Biochemist: The target is the UPF0102 protein DBZ36_16145 from Alginatibacterium sediminis, or possibly one domain of it: MRAEQQAARYLQGQGLTLVERNFSCRCGEIDIVARDQSVWVFAEVKFRSQQTFGGVDHAISKAKQRKIINTAEFYLHNKGLNINNLQIRFDAVLIENQEPRLRWLKNAFGG

The starting binder is a nanobody, numbered sequentially along its chain: DVQLQASGGGSVQAGGSLRLSCVASQNDISDFMTGWYRQVPGSQRERVALIYLSRATYAGSVEGRFTISRDNAKNSIYLQMNNLKPEDSAVYYCRAFDADDYWGQGTQVTVSS

Here is the predicted structure of the unmutated complex.
Amino acid sequence: MRAEQQAARYLQGQGLTLVERNFSCRCGEIDIVARDQSVWVFAEVKFRSQQTFGGVDHAISKAKQRKIINTAEFYLHNKGLNINNLQIRFDAVLIENQEPRLRWLKNAFGG
Amino acid sequence: DVQLQASGGGSVQAGGSLRLSCVASQNDISDFMTGWYRQVPGSQRERVALIYLSRATYAGSVEGRFTISRDNAKNSIYLQMNNLKPEDSAVYYCRAFDADDYWGQGTQVTVSS
Repeated sequence: MRAEQQAARYLQGQGLTLVERNFSCRCGEIDIVARDQSVWVFAEVKFRSQQTFGGVDHAISKAKQRKIINTAEFYLHNKGLNINNLQIRFDAVLIENQEPRLRWLKNAFGG
Repeated sequence: DVQLQASGGGSVQAGGSLRLSCVASQNDISDFMTGWYRQVPGSQRERVALIYLSRATYAGSVEGRFTISRDNAKNSIYLQMNNLKPEDSAVYYCRAFDADDYWGQGTQVTVSS
């Protein structure tokens, strides 16, 4: 929860409008739902305990990526939106236990 | 697992109608998000319509002409296609999803002018 709060505050400070946190349905979970102007942003937050070698590619499995994408489609449909008319982006926020390291990866997965 | 079987495609002249059917087996799809997609060779698969419970949404190019529906008792989803145009020609795929994606095998729709 601290990592998600840090990620949410960071994204807000970068100019995103936070819409919702910790959305859950039978398709899966979404840590942060935000708007980057006209773009719907779905962000996955990953907390990593110490110095690690490797990129975001290993942080979110293909199976998890599919679940997040499906959950985003469900979320937008249930908000009464027509997904065919929307711009959608999937981001990752990596937070490490060393305080100066937050990596925001735009368009980390999905389409 | 869910298995989807699409049917109802065929050839029709512009202005005509077709009704696509997609029957699910192995598992009930009542709580799934479901929809129809289409693909022309060489292009990306395009979302045509989505339905969950009773609410449906459509691509702008088909709104007013196509109607998606579902019959939970028959474990099926349908696409009524009216006033068909040559640009509607494609392979149509049904989809059902929750955490996982399930796709039908496709059914060809060909609209001649």

Where does it sit?

Structural biologist: On a largely helical surface that includes target Arg66, Lys67, Asn70, Glu73, Phe74 and His77. Target loops flank it, with Arg26 and Cys27 on one side and Gly80 to Asn82 on the other, leading into Ile83 and Asn84. The binder uses all its CDR loops and framework Arg47. Every structure and binding outcome here is computed, with no experiment behind it.

Biochemist: The first step is R95N, in CDR3. Is it predicted to improve on the starting design?

Structural biologist: No, it is a predicted step backward. Binder Arg95 hydrogen-bonds to target Asn70 and forms a salt bridge with Glu73. Asparagine, shorter and neutral, holds no stable contact. Nearby binder residues make new contacts with target Cys27 and Lys67 but give up others, and the missing charge pair probably costs more than the rearrangement recovers.

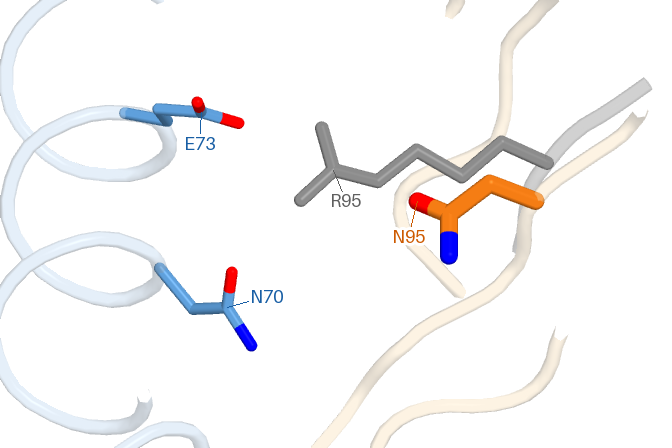
R95N beside target Asn70 and Glu73, with the old side chain gray, the new one orange and target residues blue. Each close-up shows one of several predicted models, with close polar atoms joined by dashes; a bond that most other predictions lack is treated as absent in the text.

Biochemist: Should T57S, in CDR2, be considered a downgrade?

Structural biologist: No, the prediction is essentially a lateral move. Binder Thr57 rests against target His77 and Asn82, while serine, lacking the methyl group, keeps only Asn82. That contact with His77 seems to matter little. The starting design remains the running best.

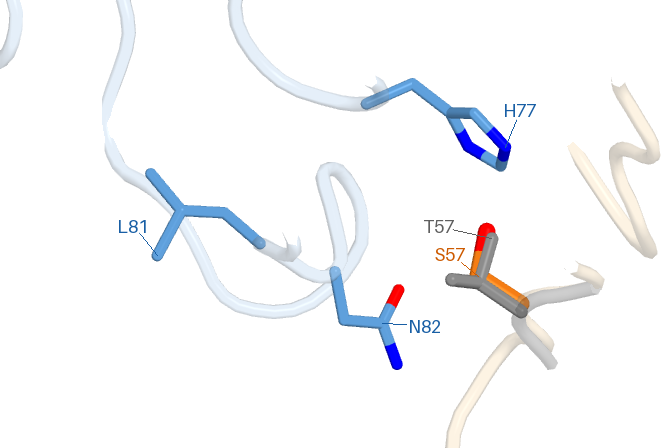
T57S with target His77, Leu81 and Asn82.

Biochemist: After D100L, in CDR3, how well is the binder expected to bind?

Structural biologist: Probably better than before, so the edit is carried forward. Aspartate and leucine alike only graze target Asn70, and the contacts don't explain the gain.

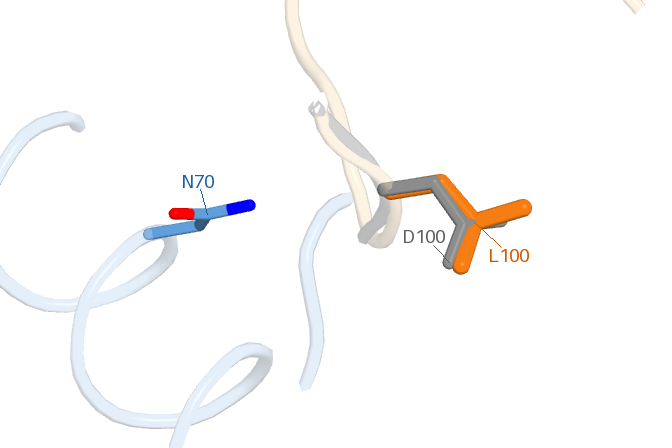
D100L near target Asn70.

Biochemist: Is R95M an upgrade or a downgrade from the new running best?

Structural biologist: A large predicted downgrade. Binder Arg95's bonds to target Asn70 and Glu73 go, and no reliable binding arrangement emerges. Methionine has much of arginine's length without its charge or hydrogen-bond donors, which suggests that reach alone is insufficient.

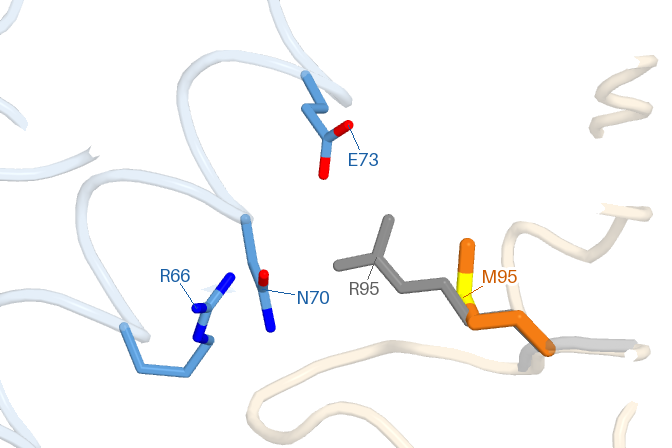
R95M laid onto the earlier design's pose, with target Arg66, Asn70 and Glu73.

Biochemist: Does D98G with D101T, both in CDR3, outperform the running best?

Structural biologist: No, it is predicted to underperform. Binder Gly98 keeps the backbone hydrogen bond to target Asn70 but loses aspartate's salt bridge with Arg26. Thr101 still hydrogen-bonds to Asn70. Elsewhere, binder Ala99 leaves target Lys67, and binder Arg55 loses its bond to the Leu81 backbone. Glycine may loosen the loop, but neither edit is isolated.

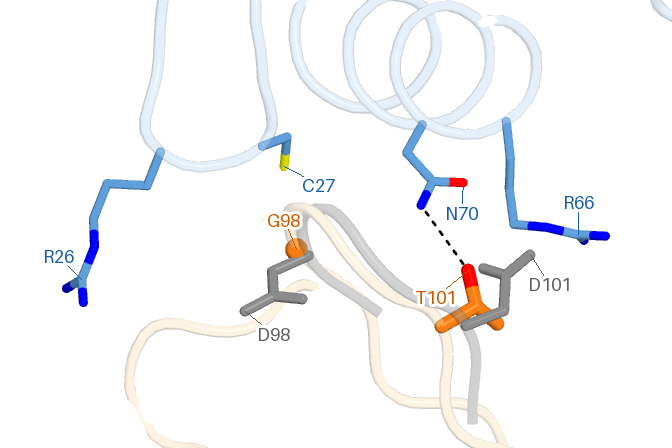
D98G and D101T with target Arg26, Cys27, Arg66 and Asn70.

Biochemist: Is Y52W, in CDR2, an improvement on the running best?

Structural biologist: No, the prediction takes a step backward. Binder Tyr52 lies against target Phe74 and Asn78. Tryptophan keeps Phe74 but trades Asn78 for His77, so the larger ring may fit this spot less well.

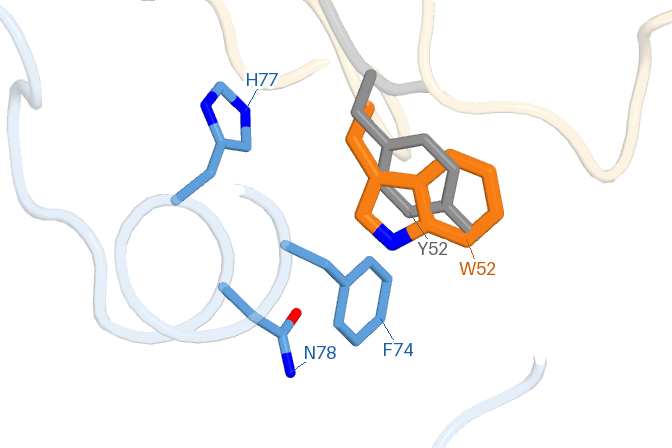
Y52W with target Phe74, His77 and Asn78.

Biochemist: Should Y52F together with F97S, in CDR3, count as a downgrade?

Structural biologist: Yes, a predicted downgrade. Without tyrosine's hydroxyl, binder Phe52 keeps target Phe74 but loses Asn78. Binder Phe97 lies across target Asn70 and Glu73, whereas the small serine only brushes Asn70 and Phe74. Either loss of packing could be responsible.

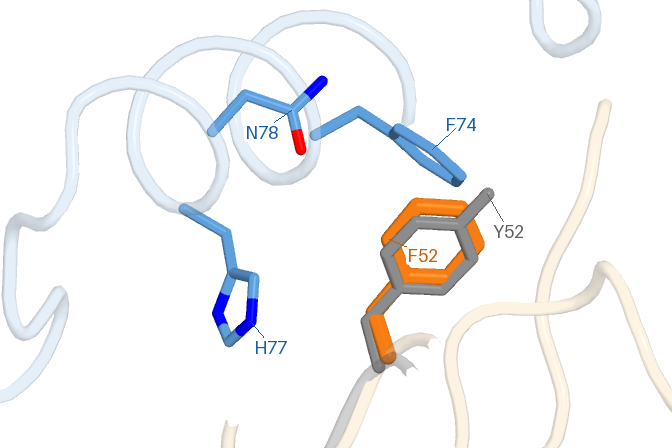
Y52F with target Phe74, His77 and Asn78.

Biochemist: How well does it bind after L50R and Y52L, both in CDR2?

Structural biologist: Probably far less well, and the complex cannot be placed with confidence. In the running best, binder Leu50 sits lightly against target His77 and Ile83, and Tyr52 meets Phe74 and Asn78. A long charged side chain may crowd the first spot, and leucine may poorly replace the ring, but their effects can't be separated.

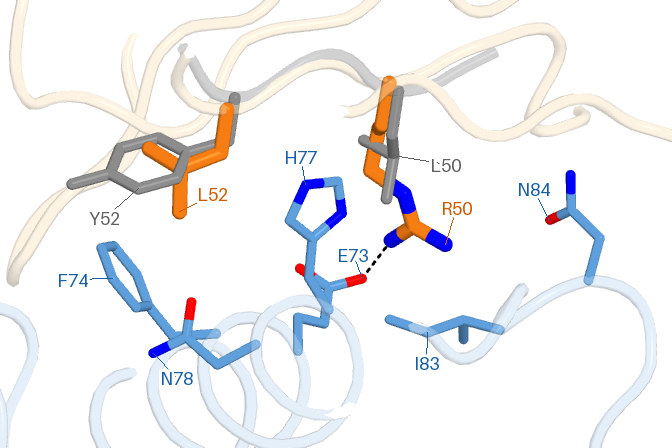
L50R and Y52L with target Glu73, Phe74, His77, Asn78, Ile83 and Asn84.

Biochemist: Is R55F, also in CDR2, an upgrade or a downgrade?

Structural biologist: Neither; the prediction moves sideways. Binder Arg55 rests on target Gly80 and hydrogen-bonds to the backbone of His77, Gly80 and Leu81. Phenylalanine keeps only the bond from its own backbone to His77, but lies against His77 and Gly80. Binder Tyr52 and Thr57 also gain contact with His77, while Arg47 leaves target Asn84. New packing may offset the lost bonds. Arg55 stays.

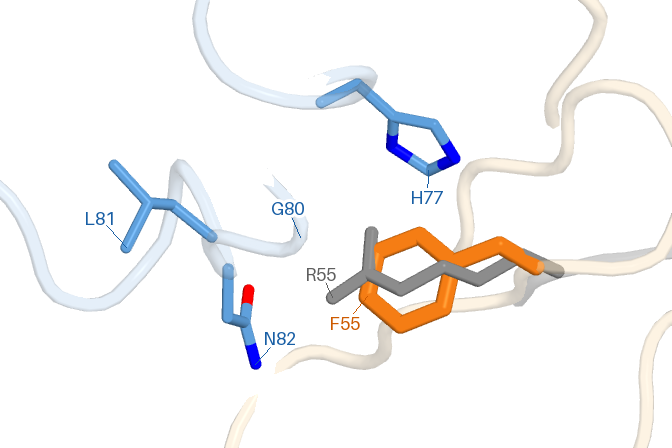
R55F with target His77, Gly80, Leu81 and Asn82.

Biochemist: Does F97E outperform the running best?

Structural biologist: No, it is predicted to underperform badly. The binder ring that covers target Asn70 and Glu73 gives way to a negative charge close to Glu73, and binder Ala99 loses target Lys67. Repulsion probably compounds the loss of packing.

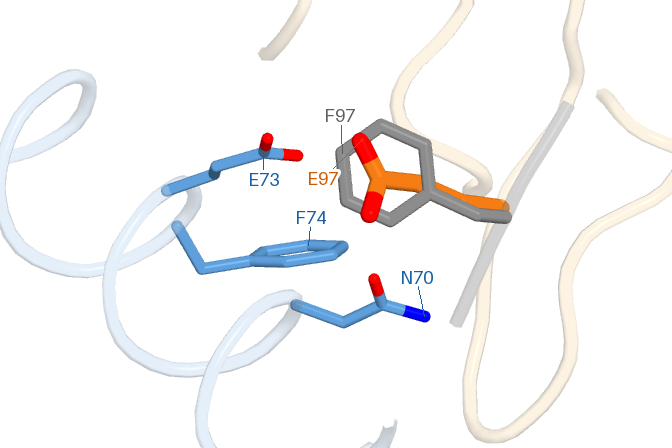
F97E with target Asn70, Glu73 and Phe74.

Biochemist: Is L50E an improvement?

Structural biologist: No, a large step backward in the prediction. Where leucine lightly touches target His77 and Ile83, glutamate brings its charge near Glu73. Binder Arg55 and Phe97 gain some packing, but Arg55 loses its bond to target Leu81, and Thr57 leaves target Asn82. Repulsion is again the likely cause, so even a lightly engaged position can be sensitive to charge.

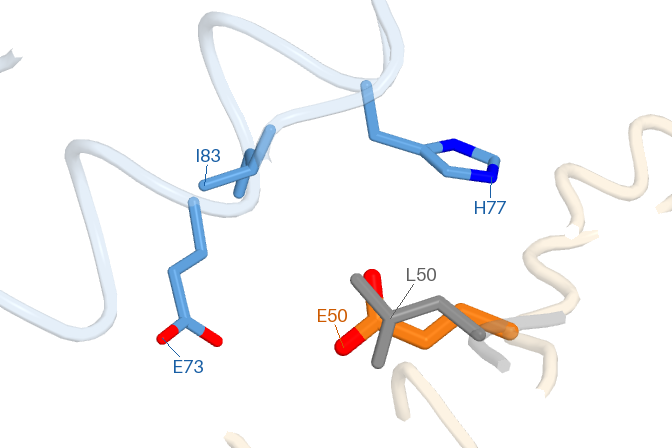
L50E with target Glu73, His77 and Ile83.

Biochemist: Should R95N be considered a downgrade now that the running best carries Leu100?

Structural biologist: Yes, a large predicted downgrade. With binder Arg95's links to target Asn70 and Glu73 removed, no dependable pose remains. Leu100 apparently cannot make up for them.

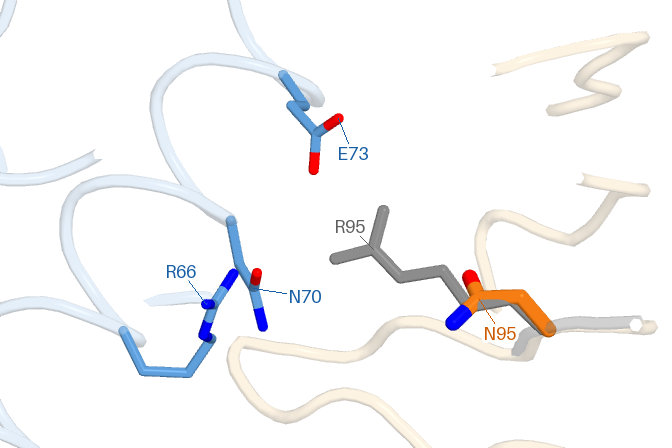
R95N laid onto the earlier design's pose, with target Arg66, Asn70 and Glu73.

Biochemist: After D101N, how well is it expected to bind?

Structural biologist: Probably better than before, and this becomes the running best. Binder Asn101 hydrogen-bonds to target Asn70 just as aspartate does, while binder Arg47 slips off target Asn84. The contacts show no clear gain. Possibly a neutral amide keeps the bond without the cost of shielding a charge from water.

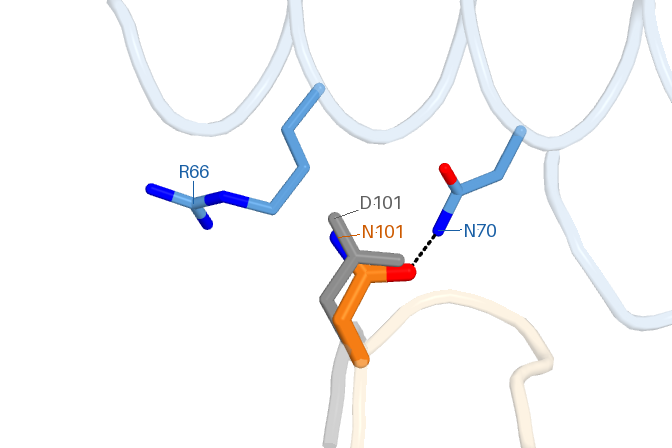
D101N with target Arg66 and Asn70.

Biochemist: Is R55Y an upgrade or a downgrade?

Structural biologist: A predicted downgrade. Like phenylalanine, binder Tyr55 lies against target His77 and Gly80 and keeps its own backbone bond to His77. It also bonds to the Gly80 backbone, but arginine's bonds to the His77 and Leu81 backbone go. Phenylalanine loses those too and holds level, though in an earlier design, so the contacts don't explain the difference.

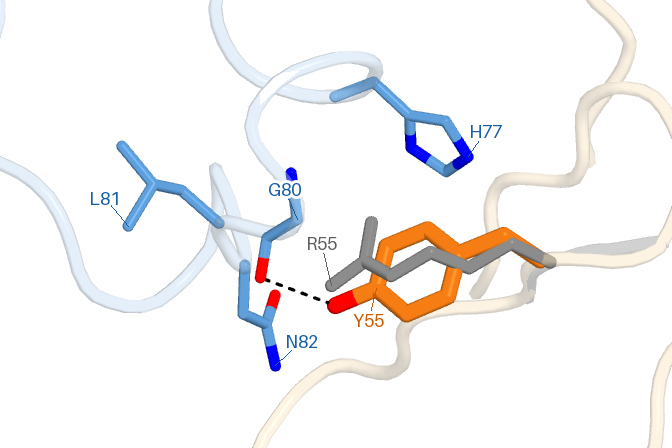
R55Y with target His77, Gly80, Leu81 and Asn82.

Biochemist: Does D98Q with L100D outperform the running best?

Structural biologist: Yes, it is predicted to outperform it, and both edits are kept. Binder Gln98 exchanges the salt bridge with target Arg26 for packing against it, and retains the backbone bond to Asn70. Leu100 only skims target Arg66 and Asn70, whereas the restored Asp100 forms a salt bridge with Arg66. The starting Asp100 lacks that bridge, so its value may depend on neutral neighbors at 98 and 101. Neither edit can be credited alone.

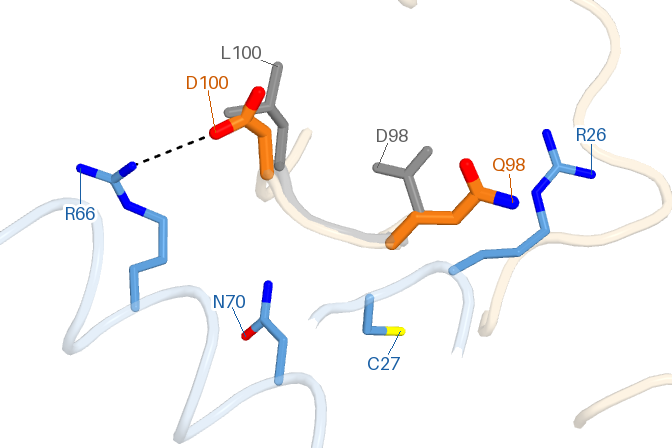
D98Q and L100D with target Arg26, Cys27, Arg66 and Asn70.

Biochemist: Is A59H, in CDR2, combined with R95N an improvement on that?

Structural biologist: No, it is a long step backward in the prediction. Binder His59 settles against target Asn84, which alanine hardly reaches, but Asn95 again has no lasting contact to replace those with Asn70 and Glu73. Binder Phe97 shifts from target Glu73 to Cys27, and Leu50 leaves target His77. R95N is the likely cause, given its results alone; the effect of A59H is unknown.

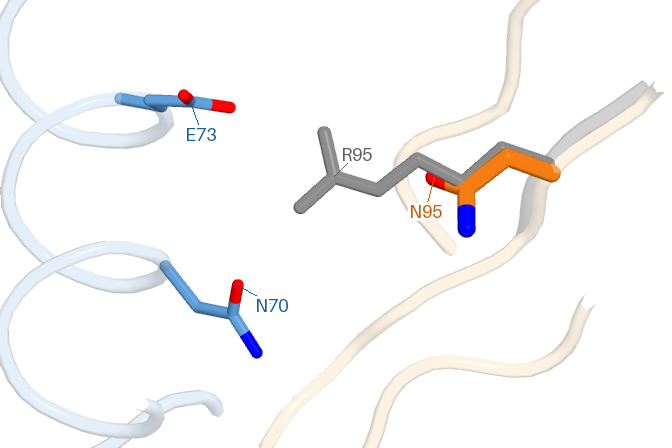
R95N with target Asn70 and Glu73.

Biochemist: Should M33L, in CDR1, with Q98D count as a downgrade?

Structural biologist: Yes, a large predicted one. Binder Met33 spans target Phe74 and His77, while the shorter, branched leucine reaches only His77. Asp98 regains the salt bridge with target Arg26, and binder Phe32 also meets Arg26. However, binder Leu50 loses target His77, and Tyr58 loses its backbone bond to target Asn84. Poorer packing around these aromatic target residues may contribute, though the edits aren't separated.

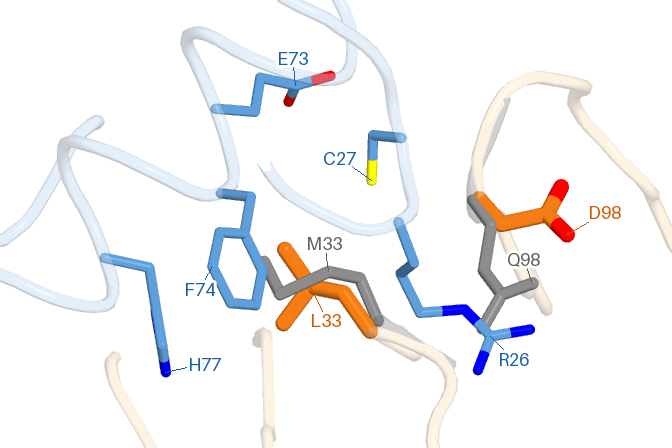
M33L and Q98D with target Arg26, Cys27, Glu73, Phe74 and His77.

Biochemist: How well does it bind after Q98D and A99D?

Structural biologist: Probably less well than before. Binder Asp98 replaces glutamine's packing on target Arg26 with a salt bridge. Asp99 lies against target Cys27 and Lys67 as alanine does, but loses the backbone bond to Asn70 and forms no salt bridge with Lys67. Consecutive aspartates at 98, 99 and 100 may repel one another, although either edit could be responsible.

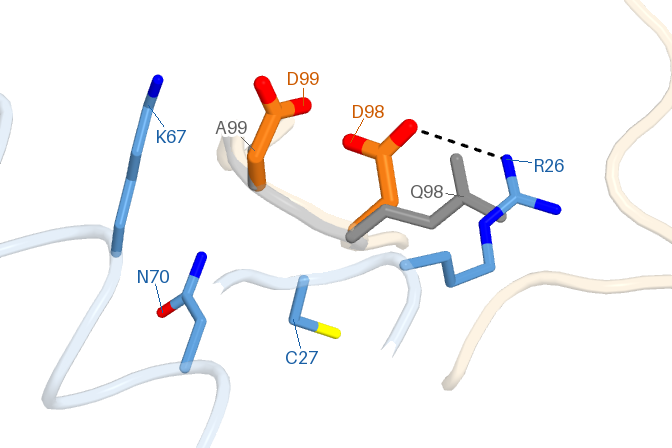
Q98D and A99D with target Arg26, Cys27, Lys67 and Asn70.

Biochemist: Which design is best overall?

Structural biologist: The one carrying D98Q and D101N, with position 100 back at its original aspartate. It is predicted to bind far better than the start, and its modelled interface is confident. Its sequence is: DVQLQASGGGSVQAGGSLRLSCVASQNDISDFMTGWYRQVPGSQRERVALIYLSRATYAGSVEGRFTISRDNAKNSIYLQMNNLKPEDSAVYYCRAFQADNYWGQGTQVTVSS

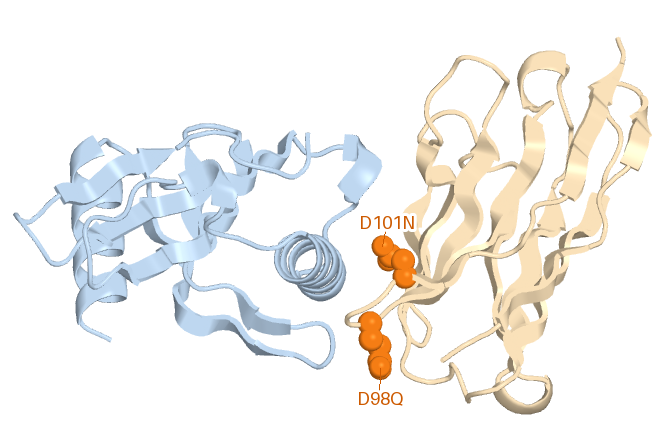
The whole final complex, with the target pale blue, the binder pale orange and the side chains that differ from the start as orange spheres.

Biochemist: What does this target want from a binder?

Structural biologist: Above all, the predictions favor arginine at binder position 95, reaching target Asn70 and Glu73. Binder Arg47 also pairs with Glu73, and Phe97 covers it with an uncharged ring. Around target Phe74 and His77, they favor keeping binder Met33, Leu50 and Tyr52, though Met33 is never varied alone. At the neighboring target loop, binder Arg55 serves, with phenylalanine about equal, and position 57 accepts threonine or serine.

In CDR3 the favored combination is Gln98 against target Arg26, small Ala99 against Cys27 and Lys67, Asp100 paired with Arg66, and neutral Asn101 bonded to Asn70. The predictions argue against replacing Arg95, placing an acid near target Glu73 from binder position 50 or 97, and using tryptophan at 52 or tyrosine at 55. They also caution against crowding CDR3 with aspartates, even when that adds a salt bridge.